Engineer: A tyrosine on a strand of this bacterial phage tail protein touches two strands of our minibinder at once.

The target is: MALGLIVKTGRILTAKLLLGQAVDGITHCAIGDGDASFSDPQNPPAPDIGQTGLRNERARKRYYKRTFLKEDAEGALLVNGVRYLETGEETNTIGIFFRFDEAEANGITIREYGFFGGDVQYVQSVTGDLAMGGVFHQDTNPTGEVLHPGYLYEVKNIPDFNKISDTRVELVGIIKI

The starting binder is: MTFHSRISLTFKEGGKTIVIIMDFSSSDDDDDDDDDDYYYRVREYDDDGNYTEKLKKWEGLLR

Here is the predicted structure of the unmutated complex.
């Protein structure tokens, strides 16, 4: 079973939010292709509780949807054996949804992904796509385009998934408090 | 607190929409779960939005 980890900076972000600081929650998802420790796709390395980013981030995107969820046996969203409905009702469960479209982030072998929050910021001078939630691609964006990478909240090291041009990749995080 | 996540890949093959899905959970602790096989679900959608779903063992690159 693949093991995800809520890292130290994610716990710090939770504390900042509970203190009432004016920071955003989770807004971005990043994908990466790992480092030399990912030598066996059947046995990805364990994440480190102290890590503040992916081992080798290749791209990231802003959410396209953040909403409350409710557990419901008829729900269309099935994750780890539990079904959820999206709801306008305030609950203790949230879903945060991300998508890399067919034209985005191609040529990446996804070996890791993680969720970031706490006011991710980019240096202006990038295309309007980044300002409107477009993909930030490490290979094509200038050095220094990320002013604040945000707080890594949670990370997974996973088997290899190739992002290619006929494929849409979707990621969803579900948090229950 | 719990944190679950899903990664899914959607593409067309043979006139059908195919979705490959892998689910994950997180812990506050990294001290177990280090030698499990990976499993994924494959959905095949028809034109009406109905689908079949099969559980498969991961044995290499999915895409």
């Amino acid at each position: 079973m693949a093991l995800g980890l809520i890292v130290k900076t994610g716990r710090i972000l939770t504390a900042k939010l509970l203190l009432g600081q004016a920071v955003d929650g989770i807004t971005h998802c990043a994908i990466g292709d790992g480092d030399a420790s990912f030598s066996d796709p059947q046995n990805p390395p364990a994440p480190d509780i102290g890590q503040t980013g992916l081992r080798n981030e290749r791209a990231r995107k802003r959410y396209y949807k953040r909403t409350f969820l409710k557990e419901d046996a008829e729900g269309a969203l099935l994750v780890n054996g539990v079904r959820y409905l999206e709801t306008g009702e305030e609950t203790n469960t949230i879903g945060i949804f991300f998508r890399f479209d067919e034209a985005e982030a191609n040529g990446i072998t996804i070996r890791e992904y993680g969720f970031f929050g706490g006011d991710v910021q980019y240096v202006q001078s990038v295309t309007g796509d980044l300002a409107m939630g477009g993909v930030f691609h490490q290979d094509t964006n200038p050095t220094g385009e990320v002013l604040h990478p945000g707080y890594l909240y949670e990370v997974k090291n996973i088997p290899d998934f190739n992002k290619i041009s006929d494929t849409r990749v979707e990621l969803v995080g579900i948090i229950k408090i | 607190m719990t944190f679950h996540s899903r990664i899914s890949l959607t593409f067309k093959e043979g006139g059908k929409t195919i979705v490959i899905i892998m689910d994950f959970s997180s812990s506050d602790d990294d001290d177990d779960d280090d030698d499990d096989d990976y499993y994924y679900r494959v959905r095949e959608y028809d034109d009406d939005g109905n689908y079949t779903e099969k559980l498969k063992k991961w044995e290499g690159l999915l895409r």

Analyst: That is target Y113. All structures and outcomes here come from computation, not measurement. Each mutant builds on the running best and is compared with it.

Engineer: Take the binder edits F11Y+Y38R+L61V. F11 touches target D166, Y38 meets P44 and P159, and L61 meets D160.

Analyst: Predicted affinity holds steady, so the start remains the running best. Y11 and V61 keep their partners, while R38 shifts to target A2. These loop contacts appear adaptable.

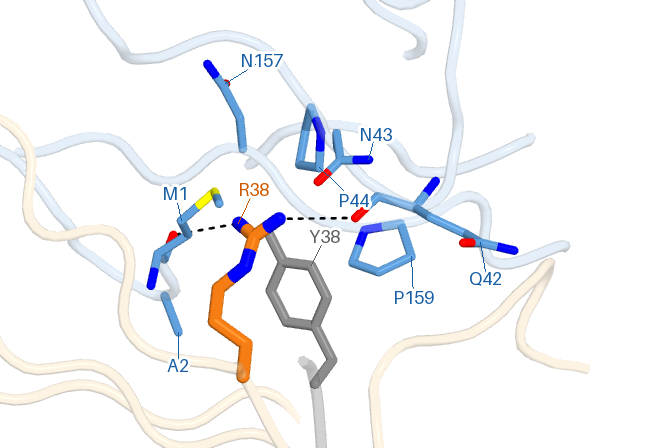
Y38R near target A2, P44 and P159, with the old side chain gray, the new one orange and target residues blue. In every panel, a dashed line is a polar contact in that particular model; the text goes by what most predictions agree on, which may be fewer bonds.

Engineer: What about M22Y+Y38W+R63M? M22 touches target P159 and F161, Y38 its prolines, and R63 bonds to D166 and T167.

Analyst: That is expected to hurt. W38 adds contacts, but Y22 loses target P159 and M63 disengages. Losing the salt bridge to D166 may contribute.

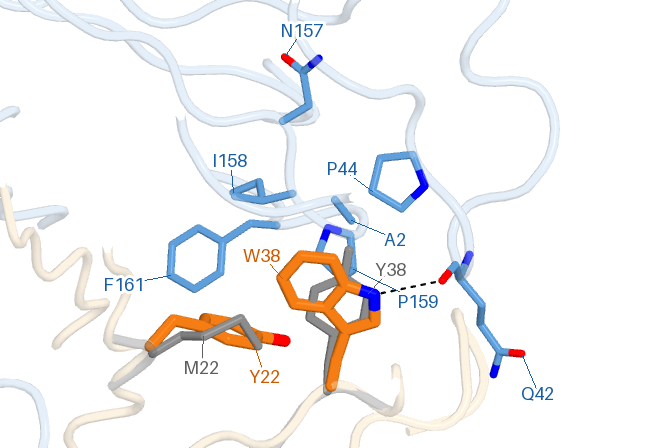
Y38W and M22Y near target Q42, P44, P159 and F161.

Engineer: And F3R+M22L? F3 nestles among target I6, I26, F115, Y153 and I175, and M22 lies against P159 and F161.

Analyst: Predicted affinity decreases sharply. L22 still finds target I158 and F161, but R3 only grazes I174. A charge probably suits that hydrophobic pocket poorly.

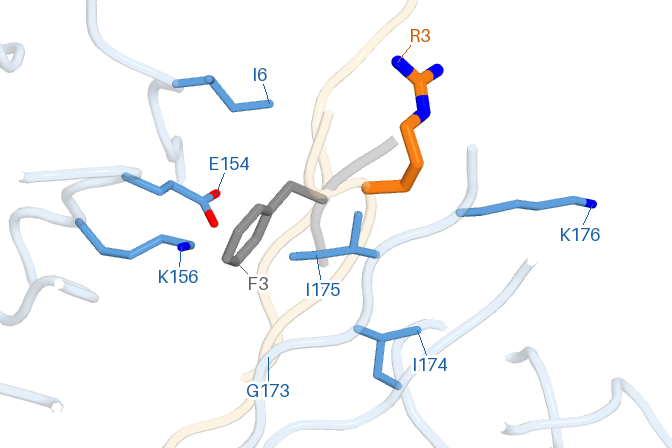
F3R near target I6, I174 and I175.

Engineer: How about H4R+R6Y+E53V? H4 hydrogen-bonds to target N80, R6 touches V79, and E53 has no lasting partner.

Analyst: This is predicted to impair binding severely. Y6 reaches target L77 and V172, but R4 loses N80, and the binder's second strand loses bonds to N80 and G4. Both strands may be unsettled.

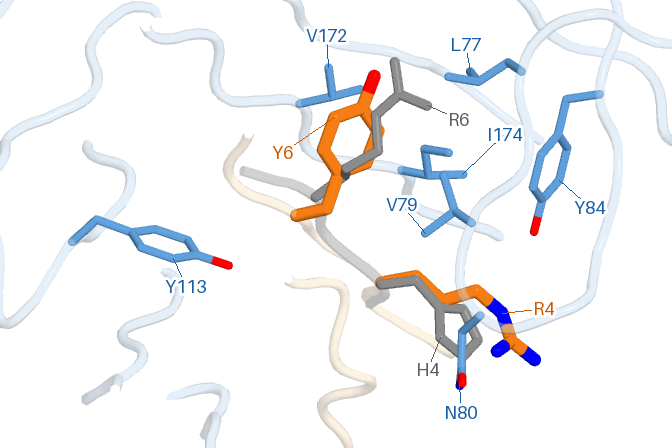
R6Y and H4R near target L77, V79, N80 and V172.

Engineer: Consider S8T+D30P. S8 pairs with the backbone of target E170, and loop residue D30 brushes L5.

Analyst: Predicted affinity increases, making this the running best. T8 keeps the pairing, and P30 rests against target L5 and I49. Threonine favors strands and proline offers a rigid, nonpolar surface, so either could be responsible.

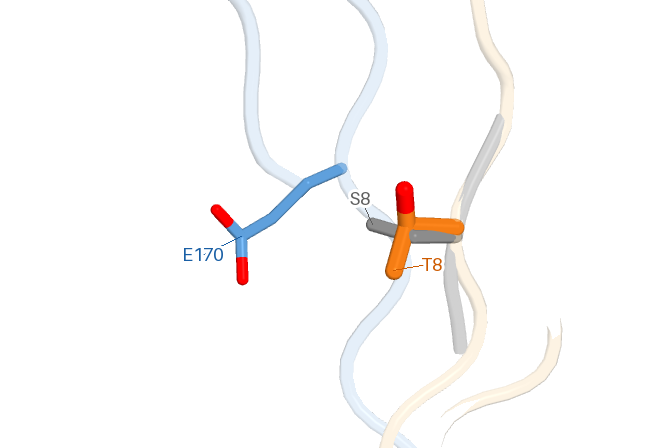
S8T beside target E170.

Engineer: What of I7L+L9Q+F24I? I7 touches target Y113, F161, V169 and L171; L9 meets F161 and T167; F24 meets A2, Y113, K156 and I158.

Analyst: It is expected to reduce affinity greatly. Q9 gains hydrogen bonds, but L7 loses target V169, and I24 loses A2, I158 and a backbone bond to N80. The new bonds apparently cannot repay the lost packing.

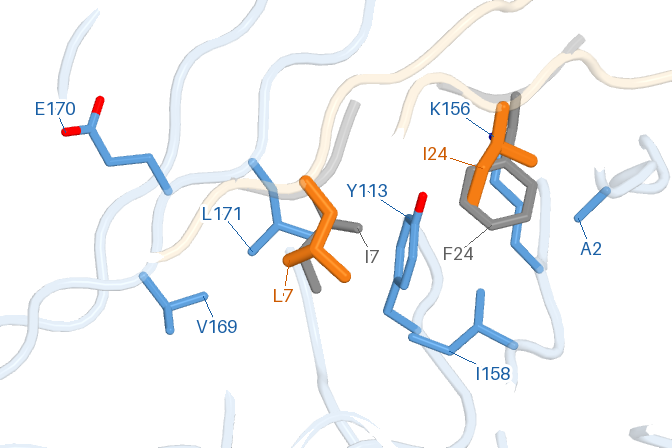
F24I and I7L near target Y113, I158, V169 and L171.

Engineer: And F3M+S27T? F3 fills its pocket, and S27 pairs with the backbone of target G4 and I6.

Analyst: Predicted binding is about the same. M3 keeps the pocket apart from target I26, and T27 keeps the pairing. Methionine seems hydrophobic enough here.

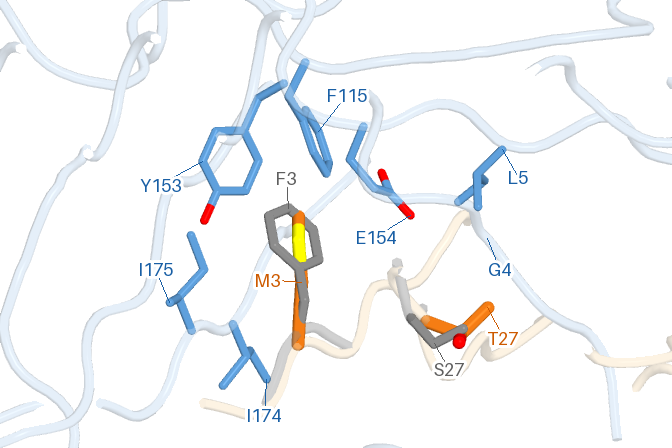
F3M and S27T near target G4, F115, Y153 and I175.

Engineer: How does F11Y+L61I+L62F fare? F11 touches target D166, L61 meets D160 and N162, and L62 meets D160 and F161.

Analyst: No real change is predicted. Y11 adds target F161, I61 keeps D160, and F62 moves to P159. Gains and losses may cancel.

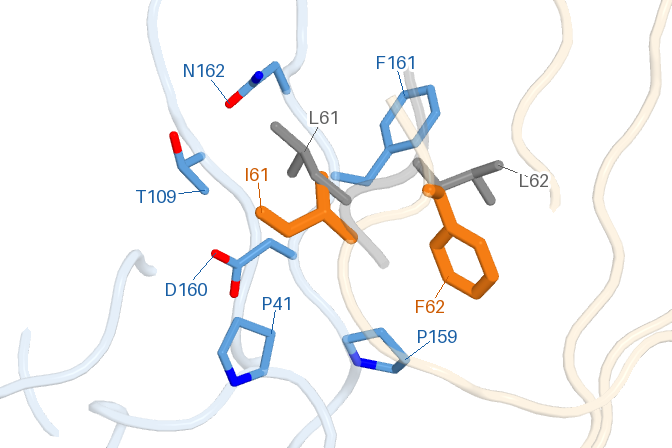
L62F and L61I near target P159, D160 and F161.

Engineer: Suppose we combine F3M+F11Y, at the pocket and at the contact with target D166.

Analyst: Predicted affinity stays level. M3 again loses target I26, and Y11 keeps D166. The added hydroxyl seems to offer little.

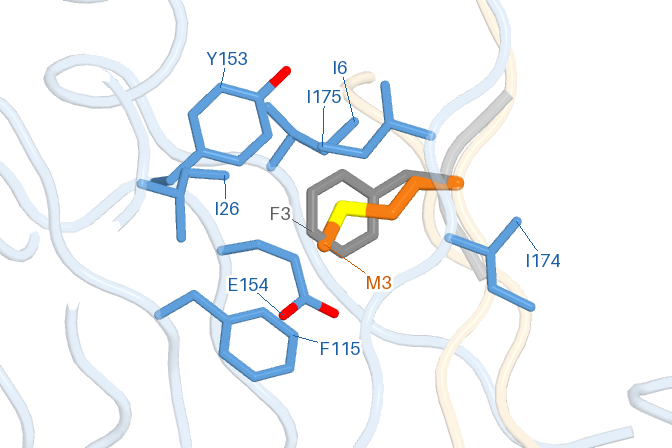
F3M near target I6, I26, F115 and Y153.

Engineer: What about T10I+D32F? T10 pairs with the backbone of target R168, and D32 skims L3.

Analyst: It is expected to neither help nor hurt. I10 leans on target R168 and E170, and F32 on L3. Extra nonpolar contact here apparently earns little.

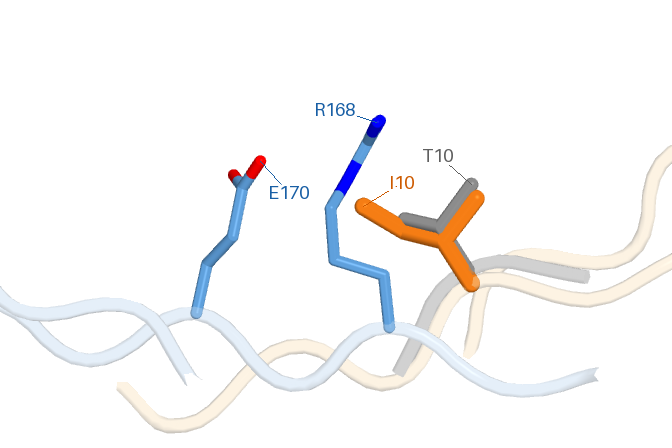
T10I near target R168 and E170.

Engineer: And T8I+S27I+L61F? T8 pairs with target E170, S27 with G4 and I6, and L61 touches D160 and N162.

Analyst: This is predicted to diminish binding. Both isoleucines keep their pairing and add contacts, while F61 trades packing for a backbone bond. Elsewhere, binder H4 loses its bond to target N80 and D23 loses V79, which may matter.

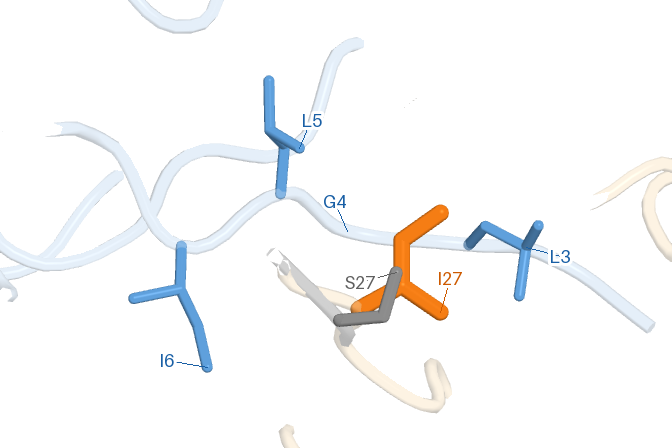
S27I near target L3, G4 and I6.

Engineer: Take R6W+D32L. R6 bonds to the backbone of target L78 and touches V79 and V172; D32 skims L3.

Analyst: Predicted affinity decreases. W6 reaches target L77 and I174 but gives up L78 and V79, and L32 finds no partner. Both mutants with an aromatic at position 6 lose ground, suggesting a ring fits poorly, though neither isolates it.

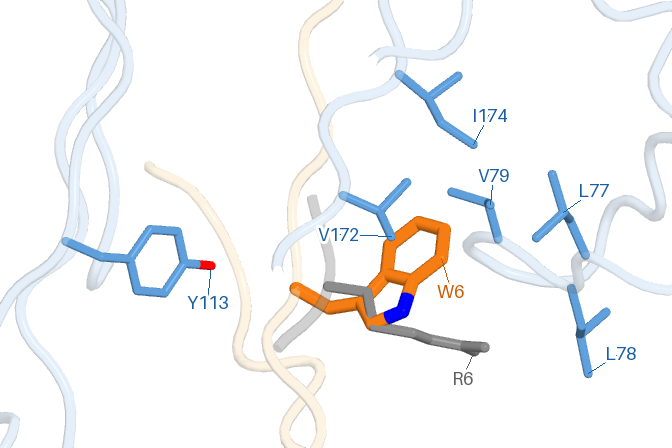
R6W near target L77, L78, V79 and V172.

Engineer: How about H4D+S5Q+D33T? H4 bonds to target N80, S5 bonds to Y113 and touches F115 and K156, and D33 grazes L3.

Analyst: This is predicted to improve binding, and it becomes the running best. D4 keeps the bond to target N80, Q5 both bonds to and lies against Y113, and T33 meets target M1. Glutamine's longer reach may fit better, but the credit cannot be divided.

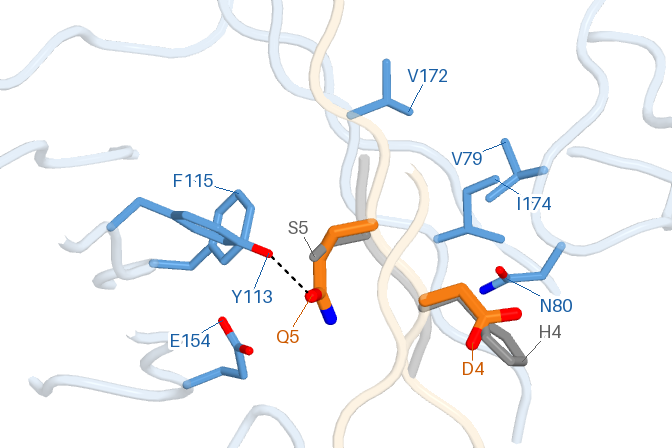
S5Q and H4D near target N80, Y113 and F115.

Engineer: What of Q5I+D28T? Q5 touches target Y113 and F115, and D28's backbone bonds to R11.

Analyst: Predicted affinity is essentially unchanged. I5 loses the hydrogen bond but touches both rings and target E154, while T28 moves to I6. Packing may substitute for the bond.

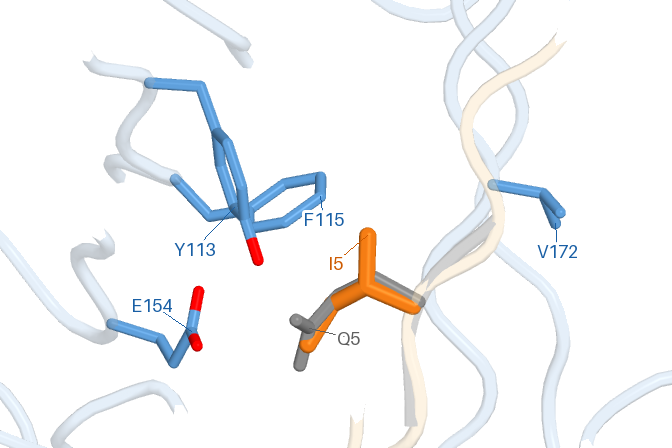
Q5I near target Y113, F115 and E154.

Engineer: And S25R+W58I? S25 bonds to target G4 and N80, and W58 covers I158, P159 and F161.

Analyst: Little difference is expected. R25 keeps only target G4, and I58 only P159. Binder M22 picks up F161, perhaps compensating.

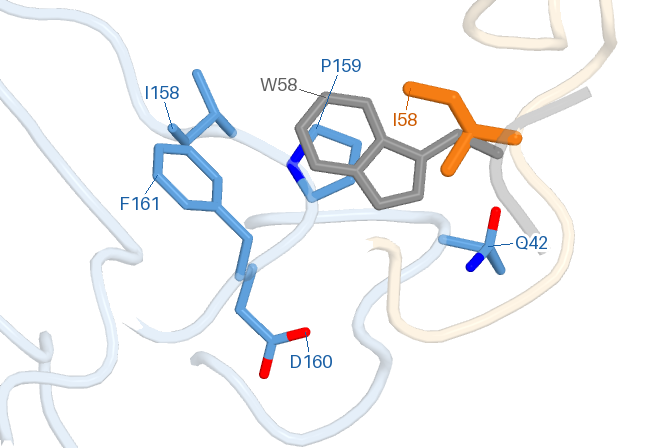
W58I near target I158, P159 and F161.

Engineer: Consider F11W+S26N. F11 touches target D166 and T167, while S26 sits against G4 and hydrogen-bonds to E154.

Analyst: That is expected to reduce affinity. W11 keeps its partners, but N26 loses the bond and only brushes its neighbors. Serine's small size probably suits that spot.

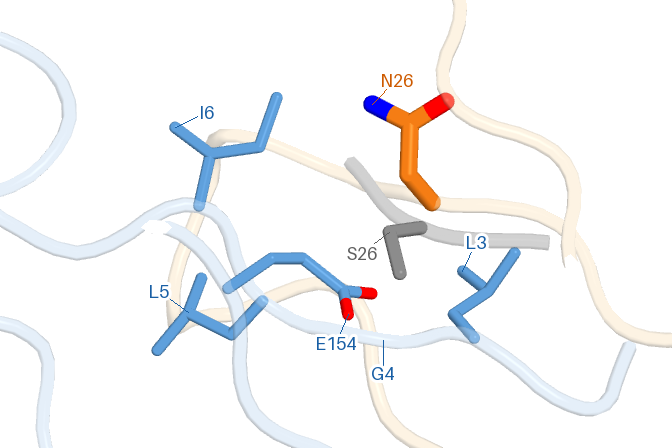
S26N near target G4, I6 and E154.

Engineer: What about F24H+D28E? F24 touches target Y113, K156 and I158, and D28's backbone bonds to R11.

Analyst: Predicted binding stays about level. H24 loses target I158 but hydrogen-bonds to Y113, and E28 forms a salt bridge with R11. Unlike I24, H24 keeps the backbone bond to N80, so a flat ring may be what fits.

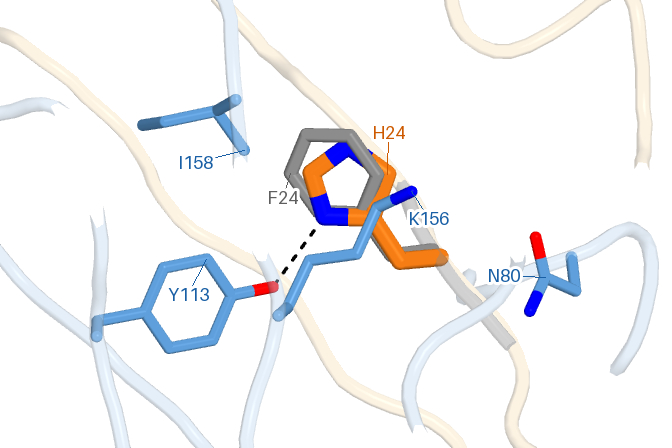
F24H near target N80, Y113, K156 and I158.

Engineer: And F3M+D23K+E59Y? F3 fills its pocket, D23 touches target V79 and bonds to N80's backbone, and E59 skims Q42.

Analyst: This is expected to hurt badly. M3 loses target I6 and I26, K23 loses V79 and the bond, and Y59 settles against Q42. Since F3M is tolerated in earlier mutants, D23K is the likelier cause, perhaps by repelling nearby binder R6, which loses target L78.

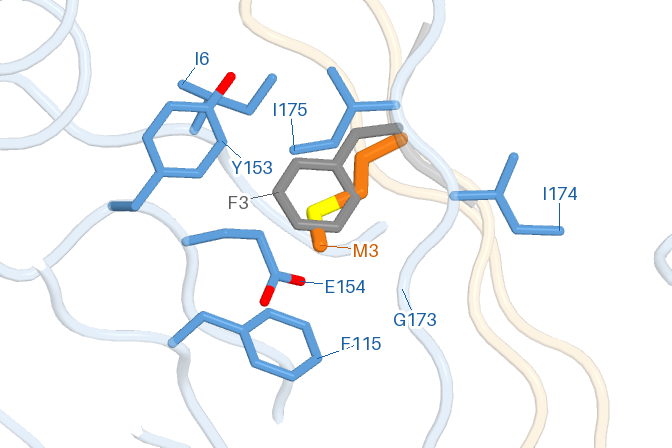
F3M near target I6, F115, Y153 and I175.

Engineer: How does T2E+L61I fare? T2 pairs with the backbone of target K176, and L61 touches D160, F161 and N162.

Analyst: Predicted affinity barely moves. E2 keeps the pairing and touches target K176, while I61 loosens its hold. Neither side chain seems decisive.

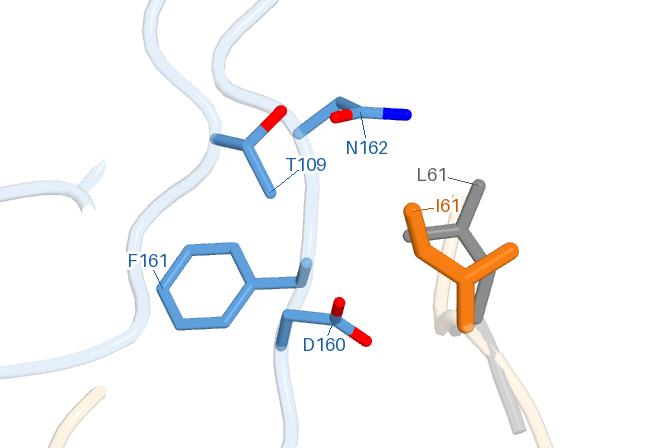
L61I near target D160, F161 and N162.

Engineer: Which design is best overall?

Analyst: The one carrying S8T+D30P and H4D+S5Q+D33T. It is predicted to bind far better than the start, with a confidently modelled interface.

Its sequence is: MTFDQRITLTFKEGGKTIVIIMDFSSSDDPDDTDDDDYYYRVREYDDDGNYTEKLKKWEGLLR

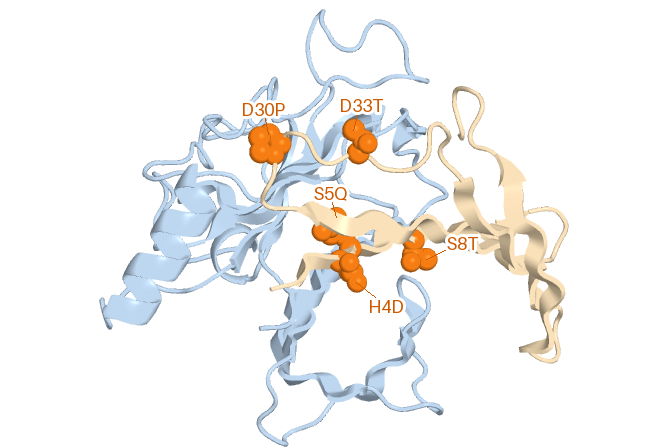
The whole final complex, with the target pale blue, the binder pale orange and side chains that differ from the start as orange spheres.

Engineer: So what does this target want?

Analyst: The predictions favor backbone pairing: binder positions 2, 4, 6, 8 and 10 along the target strand from K176 to R168, and 25 and 27 along target G4 and I6. Binder position 3 wants phenylalanine or methionine for the pocket by target F115 and Y153. Around target Y113, glutamine or isoleucine suits binder position 5 and a flat ring suits 24, with hydrophobic I7 and L9 continuing the row.

They also favor binder D4 and D23 bonding to target N80, R6 reaching L78, small S26 beside E154, and R63 pairing with D166. Binder T8, P30 and T33 are worth keeping, while 38, 58 and 61 tolerate some change.

Avoid positive charge at binder positions 3, 4 and 23, aromatics at 6, and a larger residue at 26. Each warning is an inference from combined edits, and added contacts alone do not ensure better predicted binding.